Client: The target is a polymerase beta nucleotidyltransferase domain-containing protein from Candidatus Roizmanbacteria.

Target sequence: MYIGPFYFDTKEIFGKYPEVKLVYFFGSQAEGKAGPMSDYDFAIYFDEKTPKQKRFDLILKLNGILTSLFKTNQVDIVTLNDDVGSLLKYQAIKGKLIYHVEPYKMIAEPQVLNEYFDFQVFSKQHNL

Starting nanobody sequence: QVQLVESGGGLVQAGGSLRLSCAASRSNVRIKVMGWYRQAPGKQRELVADITRYGSKRYADSVKGRFTIARDNAKNTAYLQMNSLKPEDTAVYYCNAIRYAGGKESLWGQGTQVTVSS

In silico complex, binder last:
Amino acid sequence: MYIGPFYFDTKEIFGKYPEVKLVYFFGSQAEGKAGPMSDYDFAIYFDEKTPKQKRFDLILKLNGILTSLFKTNQVDIVTLNDDVGSLLKYQAIKGKLIYHVEPYKMIAEPQVLNEYFDFQVFSKQHNL
Amino acid sequence: QVQLVESGGGLVQAGGSLRLSCAASRSNVRIKVMGWYRQAPGKQRELVADITRYGSKRYADSVKGRFTIARDNAKNTAYLQMNSLKPEDTAVYYCNAIRYAGGKESLWGQGTQVTVSS
């Protein structure tokens, strides 16, 4: 895929890492609303057997690769495997699925939706 | 040109609490990872905790359940809440930040002494 003048080979980048099962591209850059201060936001679902330490190391490595590719430090990665906020994960899976391994979409998305709807119930009960 | 400003160390009794803070000197710089390492006398510097911009966290096994890391991205500031402190937590705590500026750059604070008395 292309983002501006840059070719982005998702299979070459993410396929190199067997732990990476889904990648979403989301936020203002993915929606075509990009301005000069806009972020490149990615969400990654890792194989559940991947140790948390290794997931963190891969996030950092991939952040460096993507930063270099897009020539900007405004690149962020959220993991769908961690407790990092149900709204953010919900927004991520509404984005563009740019890399996937079957059947992980059917595994990860219901988990994200369940967490999001549970948070909605909690927020109403506590006026959040 | 980006410096890390550390605060919050000191002397505390065992079982007590301390909160460390670390702020980047420039708020308009994207810091990918912020965290703390510690070094006790005669020991290697070890990771205590770190956190990404979106909140993925790591903790050393020795501090899990006692220490909590958080960050405020608007202020480029990280916080380490240290509860149930033990004498073995005594060390110099160094703030660390990772950014990309033409390549991976690792920034270090000057260090903050934490001393836990029995």
């Amino acid at each position: 895929m292309y983002i501006g003048p840059f070719y982005f080979d998702t299979k070459e980048i993410f396929g190199k890492y067997p732990e990476v099962k889904l990648v979403y591209f989301f936020g203002s850059q993915a929606e075509g609303k990009a301005g000069p201060m806009s972020d490149y936001d990615f969400a990654i679902y890792f194989d559940e057997k991947t140790p948390k330490q290794k997931r963190f190391d891969l996030i950092l490595k991939l952040n460096g690769i993507l930063t270099s590719l897009f020539k900007t430090n405004q690149v962020d990665i959220v993991t769908l495997n961690d407790d990092v906020g149900s709204l953010l994960k919900y927004q991520a899976i509404k984005g563009k699925l740019i890399y996937h391994v079957e059947p992980y979409k059917m595994i990860a998305e219901p988990q994200v939706l369940n967490e999001y709807f549970d948070f909605q119930v909690f927020s109403k009960q506590h006026n959040l | 040109q980006v410096q890390l400003v550390e605060s919050g160390g000191g002397l505390v009794q065992a079982g007590g609490s301390l909160r460390l803070s670390c702020a980047a000197s420039r708020s308009n710089v994207r810091i990918k990872v912020m965290g703390w390492y510690r070094q006790a006398p005669g020991k290697q510097r070890e990771l205590v905790a770190d956190i990404t911009r979106y909140g993925s966290k790591r903790y050393a096994d020795s501090v899990k359940g006692r220490f909590t890391i958080a960050r405020d991205n608007a202020k480029n500031t990280a916080y380490l809440q240290m509860n149930s402190l033990k004498p073995e937590d005594t060390a110099v705590y160094y703030c660390n930040a990772i950014r990309y500026a033409g390549g991976k750059e690792s920034l270090w604070g000057q260090g903050t002494q934490v001393t836990v008395s029995s």

Consultant: Every structure and outcome here is a computed prediction, plausible but not confirmed by measurement.

Client: Numbering each chain sequentially, does R30H/R53N raise, lower or preserve binding?

Consultant: It is predicted to lower it. The binder's Arg30, in CDR1, forms salt bridges with target Asp39 and Asp76, and its Arg53, in CDR2, also pairs with Asp76. The mutant cannot be placed reliably on the target. Histidine and asparagine are shorter and largely uncharged, so they probably serve this acidic patch poorly, though their effects cannot be separated.

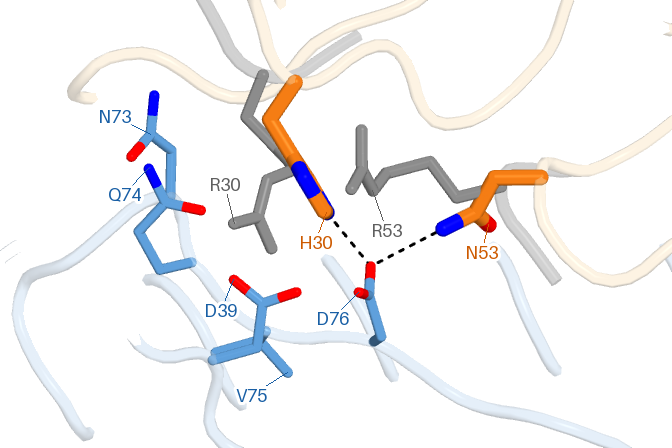
R30H/R53N near target Asp39, Asn73 and Asp76, with old side chains gray, new ones orange and target residues blue. The close-ups each come from a single predicted structure, whose polar contacts are dashed; the text goes by what most predictions agree on, which may be fewer bonds.

Client: Is binding worse or better with S56K/R58S?

Consultant: Far worse, in the prediction. In CDR2, the binder's Ser56 hydrogen-bonds to target Asp82, while its Arg58 lies against target Gln53 and Phe56 and pairs with Asp57. The new contacts are uncertain, but serine probably cannot reach that helix as arginine does, and lysine may fit badly at position 56.

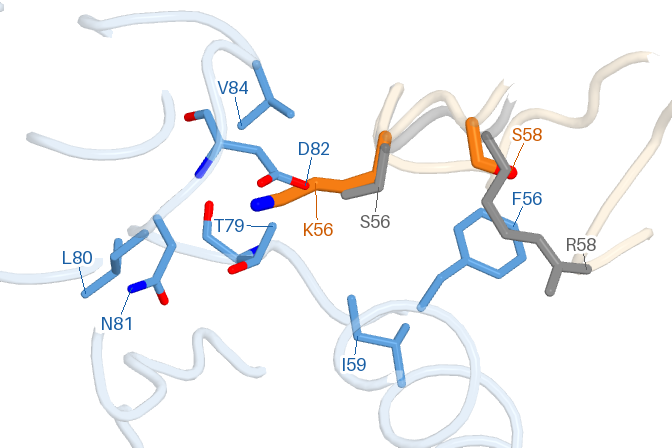
S56K/R58S overlaid on the earlier pose, near target Phe56, Thr79 and Asp82.

Client: Does R30V/Y54V improve affinity?

Consultant: No, predicted affinity drops sharply. The binder's Tyr54, in CDR2, hydrogen-bonds to target Asp41 and covers Leu88 and the strand from Asp76 to Val78. No dependable complex emerges for the mutant. Valine offers neither that reach nor the charge of binder Arg30, so either mutation could be responsible.

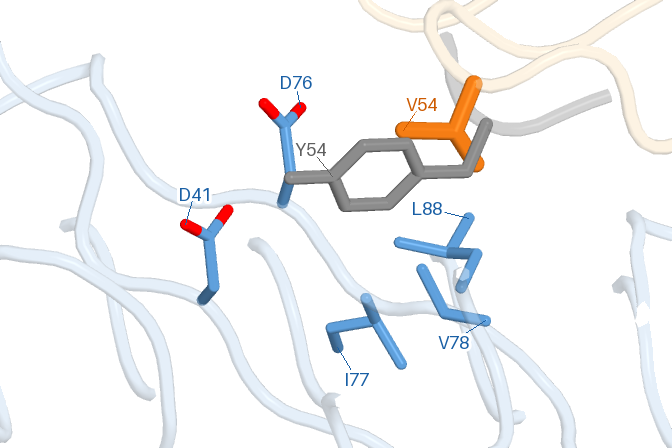
Y54V beside target Asp41, Asp76, Val78 and Leu88.

Client: Is G55L bad news for binding?

Consultant: Yes, binding is expected to weaken. The binder's Gly55 only grazes target Val84, and the leucine's placement is unresolved, so contacts explain little. CDR2 may need glycine's backbone freedom or its small size here.

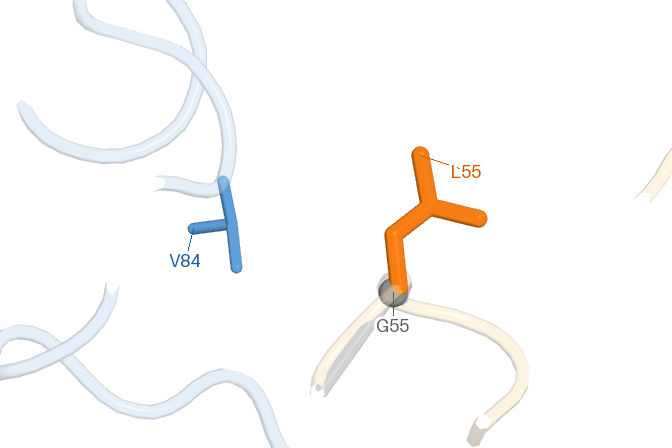
G55L next to target Val84.

Client: Does Y100R/K104I disrupt association with the target?

Consultant: Yes, modelled association is severely disrupted. In CDR3, the binder's Tyr100 rests on target Leu60, Gly64 and Thr67 and hydrogen-bonds to the Leu60 backbone, while its Lys104 just brushes Leu60. The mutant has no trustworthy pose. Losing a flat ring from the helix surface seems the likelier cause, but neither mutation is isolated.

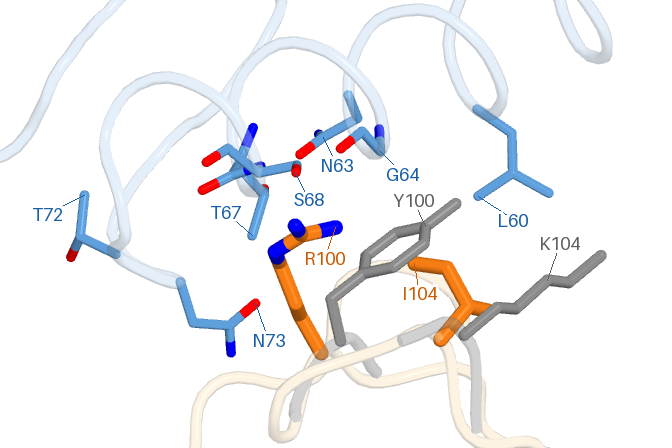
Y100R/K104I overlaid on the earlier pose, near target Leu60, Gly64 and Thr67.

Client: Does V33W raise, lower or preserve binding?

Consultant: It lowers predicted binding greatly. The binder's Val33, in CDR1, sits against target Phe56. Where tryptophan would settle is unclear, but it is probably too bulky for that space. The starting sequence remains the working design.

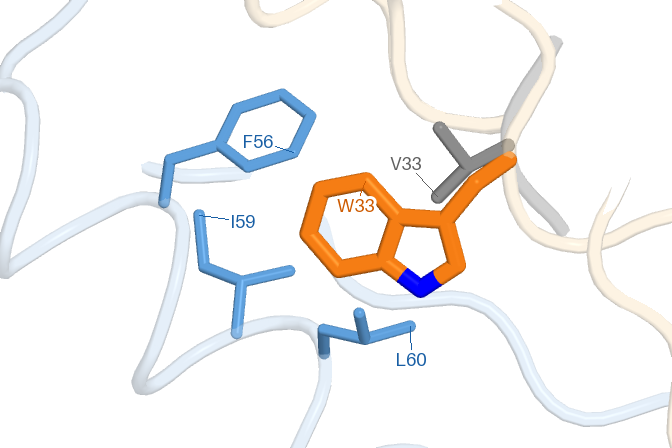
V33W overlaid on the earlier pose, near target Phe56, Ile59 and Leu60.

Client: Is binding worse or better with T52Y?

Consultant: Better, as modelled, and this mutant becomes the working design. The binder's Thr52, in CDR2, touches only target Phe56. Tyrosine keeps that contact, extends to Ile59 and Ile77, and hydrogen-bonds to Asn63 and the Ile77 backbone. It seems to fill a hydrophobic space between the target's helix and strand while finding partners for its hydroxyl. Elsewhere, binder Val33 reaches target Leu60 and binder Ser56 gains a hydrogen bond to target Thr79, while binder Lys32 stops packing against target Asn73.

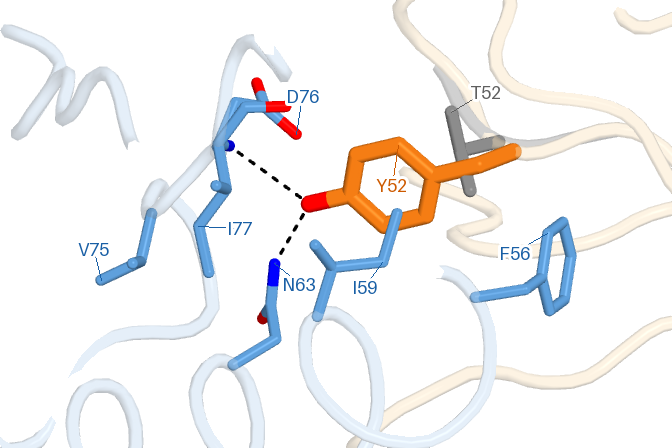
T52Y among target Phe56, Ile59, Asn63 and Ile77.

Client: Does adding R30Y improve affinity?

Consultant: No, computed affinity falls steeply. Besides pairing with target Asp39 and Asp76, the binder's Arg30 lies along target Asn73 and Gln74. The mutant cannot be positioned with confidence. Like the earlier histidine and valine, tyrosine lacks arginine's dependable positive charge, and this lone mutation suggests that the salt bridges matter.

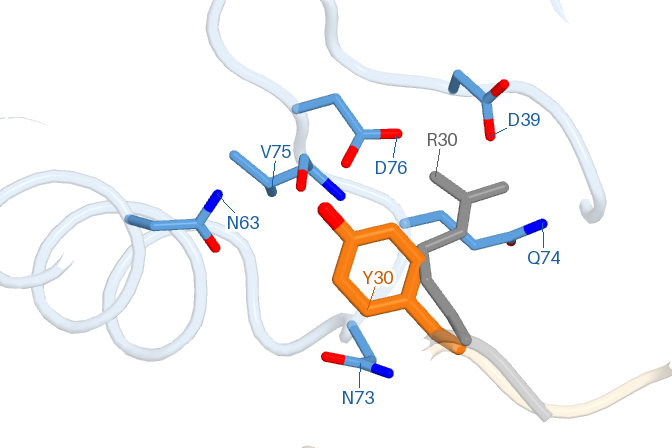
R30Y overlaid on the earlier pose, near target Asp39, Asn73, Gln74 and Asp76.

Client: Is Y52N bad news for binding?

Consultant: Yes, very bad news for predicted binding. The binder's Tyr52 spans target Phe56, Ile59 and Ile77, whereas the asparagine's contacts are undetermined. Asparagine can form hydrogen bonds, but it is probably too short and polar to replace the ring among these hydrophobic residues.

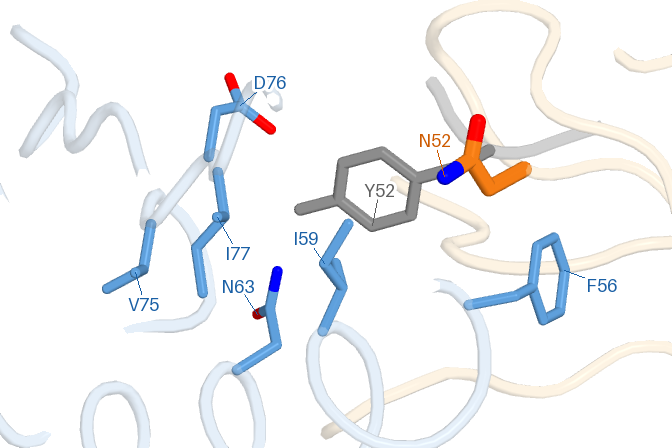
Y52N among target Phe56, Ile59, Asn63 and Ile77.

Client: Does D50E disrupt association?

Consultant: Yes, association is predicted to suffer. The binder's Asp50, in CDR2, leans on target Phe56, and glutamate does the same, while binder Arg30 gains packing against target Asp76. The contacts do not account for the decline.

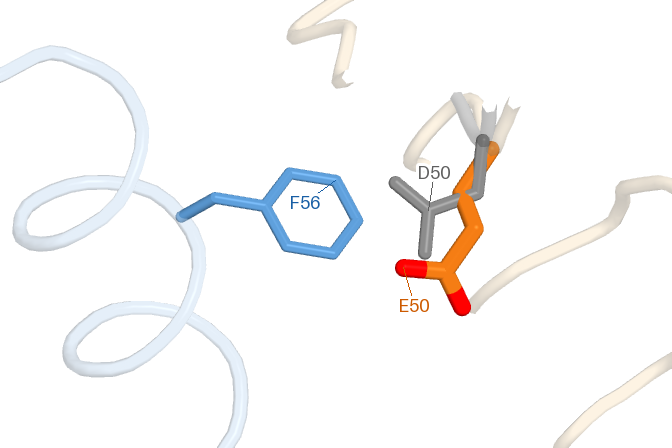
D50E beside target Phe56.

Client: Does Y52P raise, lower or preserve binding?

Consultant: It is expected to lower it greatly, with no clear bound arrangement. Proline has neither the reach of binder Tyr52 nor its hydroxyl for bonding to target Asn63 and the Ile77 backbone, and it may also distort CDR2. As with threonine and asparagine, a small residue seems to leave the space unfilled.

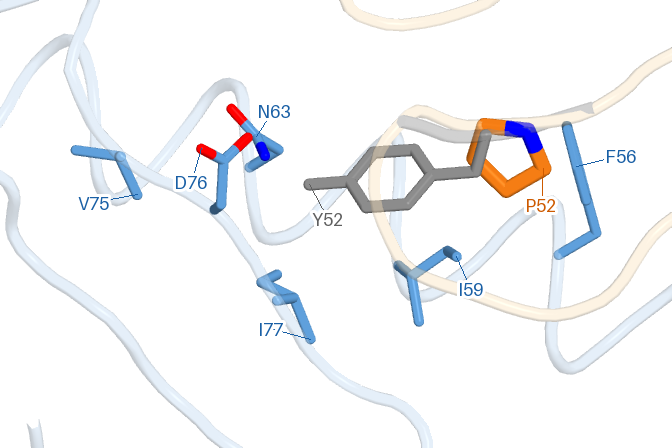
Y52P overlaid on the earlier pose, near target Phe56, Ile59, Asn63 and Ile77.

Client: Does Y54I improve affinity?

Consultant: No, modelled affinity drops a long way. The binder gives up Tyr54, which bonds to target Asp41 and lies over Asp76, Ile77, Val78 and Leu88, and no reliable pose remains. Isoleucine, like the earlier valine, branches close to the backbone, a shape that may sit poorly against this strand.

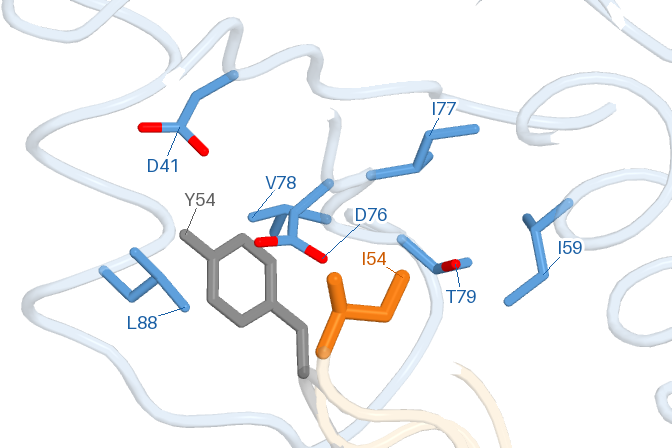
Y54I overlaid on the earlier pose, near target Asp41, Asp76, Val78 and Leu88.

Client: Is Y100F bad news for binding?

Consultant: No, the prediction is good news, and Y100F joins T52Y in the working design. Beforehand, the binder's Tyr100 touches target Gly64 and hydrogen-bonds to the Leu60 backbone. Phenylalanine gives up that bond but lies across Leu60, Asn63 and Gly64, and its own backbone bonds to target Asn73. Removing the hydroxyl may let the ring settle more snugly on the helix, where glycine leaves room.

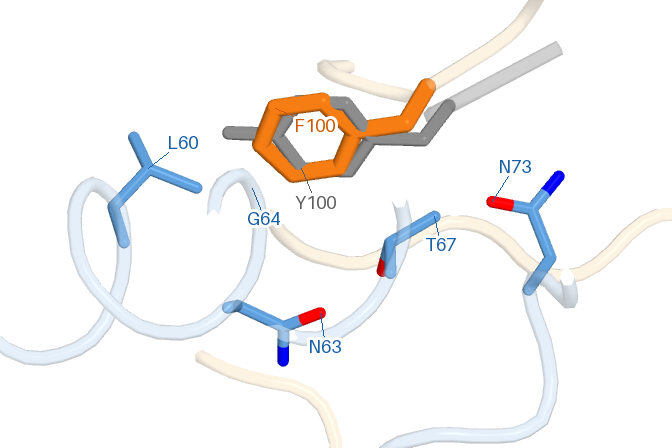
Y100F beside target Leu60, Asn63, Gly64 and Asn73.

Client: Does K32Y/F100R disrupt association?

Consultant: Yes, severely, according to the prediction. The binder's Lys32, in CDR1, pairs with target Asp76 and hydrogen-bonds to Asn63 and the backbones of Asn73 and Val75. The mutant's contacts cannot be assigned, but tyrosine is unlikely to reproduce that network, and arginine again removes the ring at binder position 100. Either loss may be to blame.

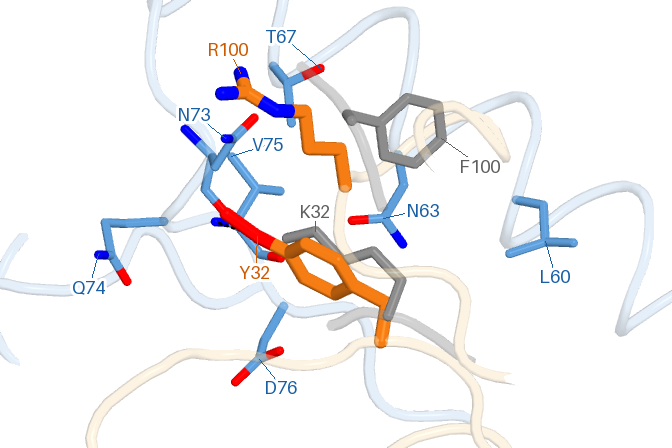
K32Y/F100R near target Leu60, Asn63, Asn73, Val75 and Asp76.

Client: Is binding worse or better with S56R?

Consultant: Much worse, as computed. The binder's Ser56 hydrogen-bonds to target Thr79 and Asp82, and the arginine mutant finds no convincing fit. A nearby aspartate does not guarantee a useful salt bridge. Arginine, like the earlier lysine, may bring its charge too close to the target's hydrophobic Phe56 and Ile59.

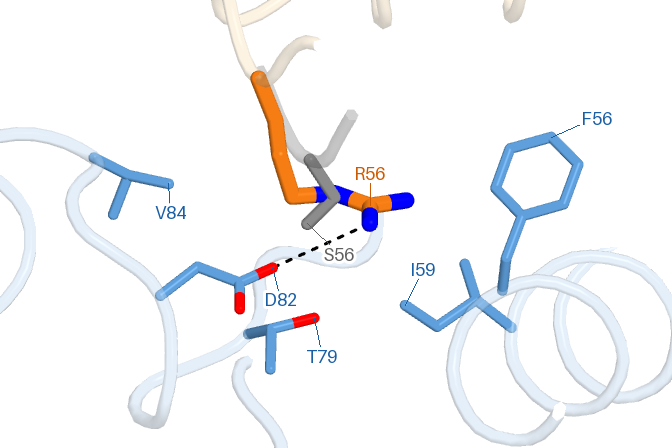
S56R near target Phe56, Ile59, Thr79 and Asp82.

Client: Does F100Q improve affinity?

Consultant: No, predicted affinity drops. The binder's Phe100 covers target Leu60, Asn63 and Gly64, whereas glutamine touches only Asn73, and binder Ile98 loses contact with target Leu60. The binder's Tyr52, Arg99 and Ala101 gain contacts with target Leu60, Asn73 and Asn63 respectively, but these apparently cannot make up for a ring on the helix.

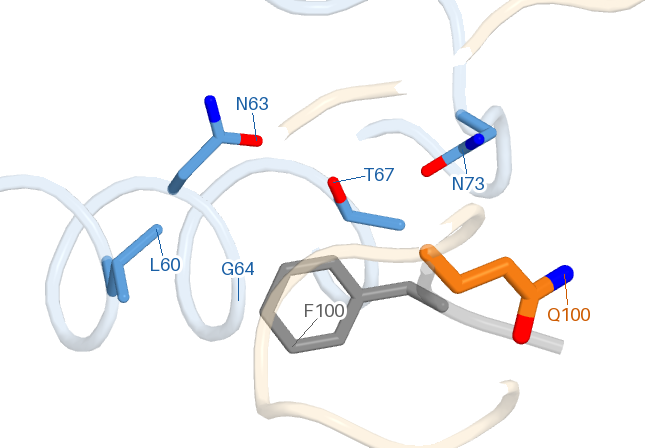
F100Q beside target Leu60, Asn63, Gly64 and Asn73.

Client: Is D50W/S56R bad news for binding?

Consultant: Yes, expected binding is far weaker, and the bound geometry is uncertain. Tryptophan may crowd target Phe56 where binder Asp50 rests, while arginine replaces the serine that bonds to target Thr79 and Asp82. Since S56R alone is already very damaging, the tryptophan's share is unknown.

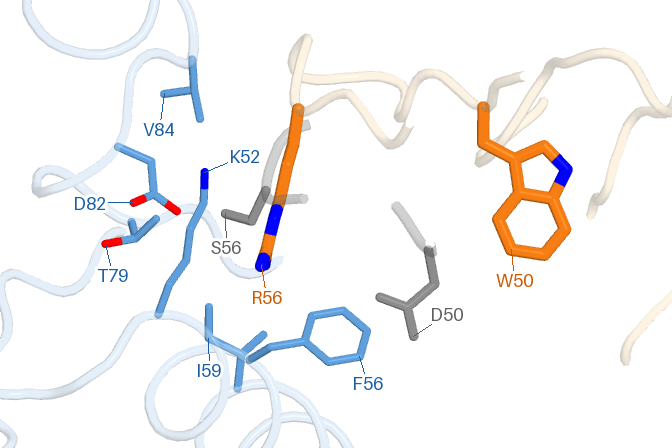
D50W/S56R near target Lys52, Phe56, Thr79 and Asp82.

Client: Does Y54L/S56M disrupt association?

Consultant: No, association is predicted to strengthen, and both mutations enter the working design. The binder's Met56 trades serine's hydrogen bonds for packing against target Arg55, Phe56, Ile59, Thr79 and Asp82. Its Leu54 keeps tyrosine's contact with target Asp76 and Val78 but lets go of Asp41, Ile77 and Leu88.

New hydrogen bonds link the backbone of binder Lys57 to target Lys52, and binder Arg58 to target Gln53. Meanwhile the binder's Lys32 loses its salt bridge to target Asp76, its Val33 leaves target Leu60, and its Tyr52 stops bonding to target Asn63. Flexible, uncharged methionine may suit a site that lysine and arginine do not, and leucine branches farther out than isoleucine or valine, but neither mutation can take the credit alone.

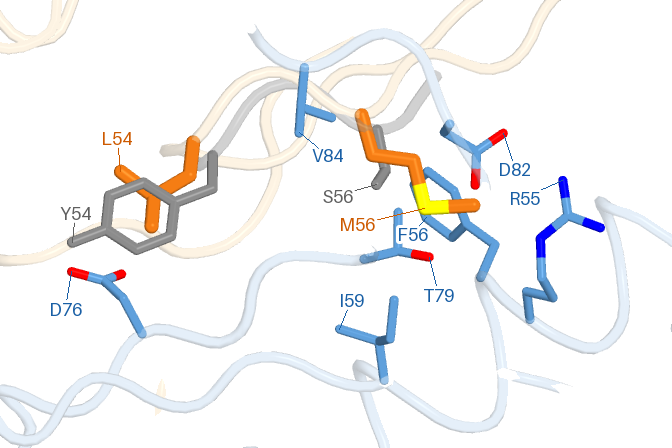
Y54L/S56M near target Arg55, Phe56, Ile59, Asp76, Thr79 and Asp82.

Client: Which design is best overall?

Consultant: The one carrying T52Y/Y54L/S56M/Y100F. It is predicted to bind far better than the starting nanobody, with moderate confidence in its modelled interface.

Final sequence: QVQLVESGGGLVQAGGSLRLSCAASRSNVRIKVMGWYRQAPGKQRELVADIYRLGMKRYADSVKGRFTIARDNAKNTAYLQMNSLKPEDTAVYYCNAIRFAGGKESLWGQGTQVTVSS

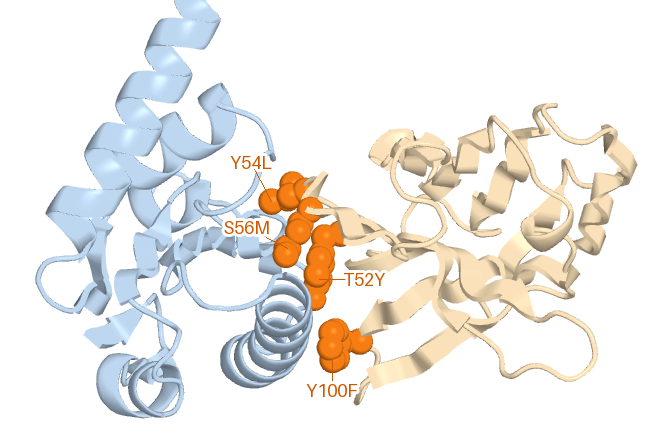
The whole final complex, with the target pale blue, the binder pale orange and the side chains that differ from the start as orange spheres.

Client: What does this target want from a binder?

Consultant: The predictions favor hydrophobic coverage of the target helix bearing Phe56, Ile59, Leu60 and Gly64. On the binder, that means tyrosine at 52 and phenylalanine at 100, supported by Asp50, Arg58 and Ile98. They also favor methionine at 56 together with leucine at 54, which extend the packing onto the neighboring target strand.

The target's polar patch appears to call for long, positive side chains. Binder Arg30 pairs with target Asp39 and Asp76, binder Arg53 also meets Asp76, and binder Lys32 bonds to target Asn63 and nearby backbone. Of these, only Arg30 is supported by a lone mutation.

The predictions argue against removing that charge, small residues at binder position 52, early branching at 54, positive charge at 56, and flexible polar side chains at 100. Extra bulk also fares poorly at 33, 50 and 55, where the original valine, aspartate and glycine remain favored.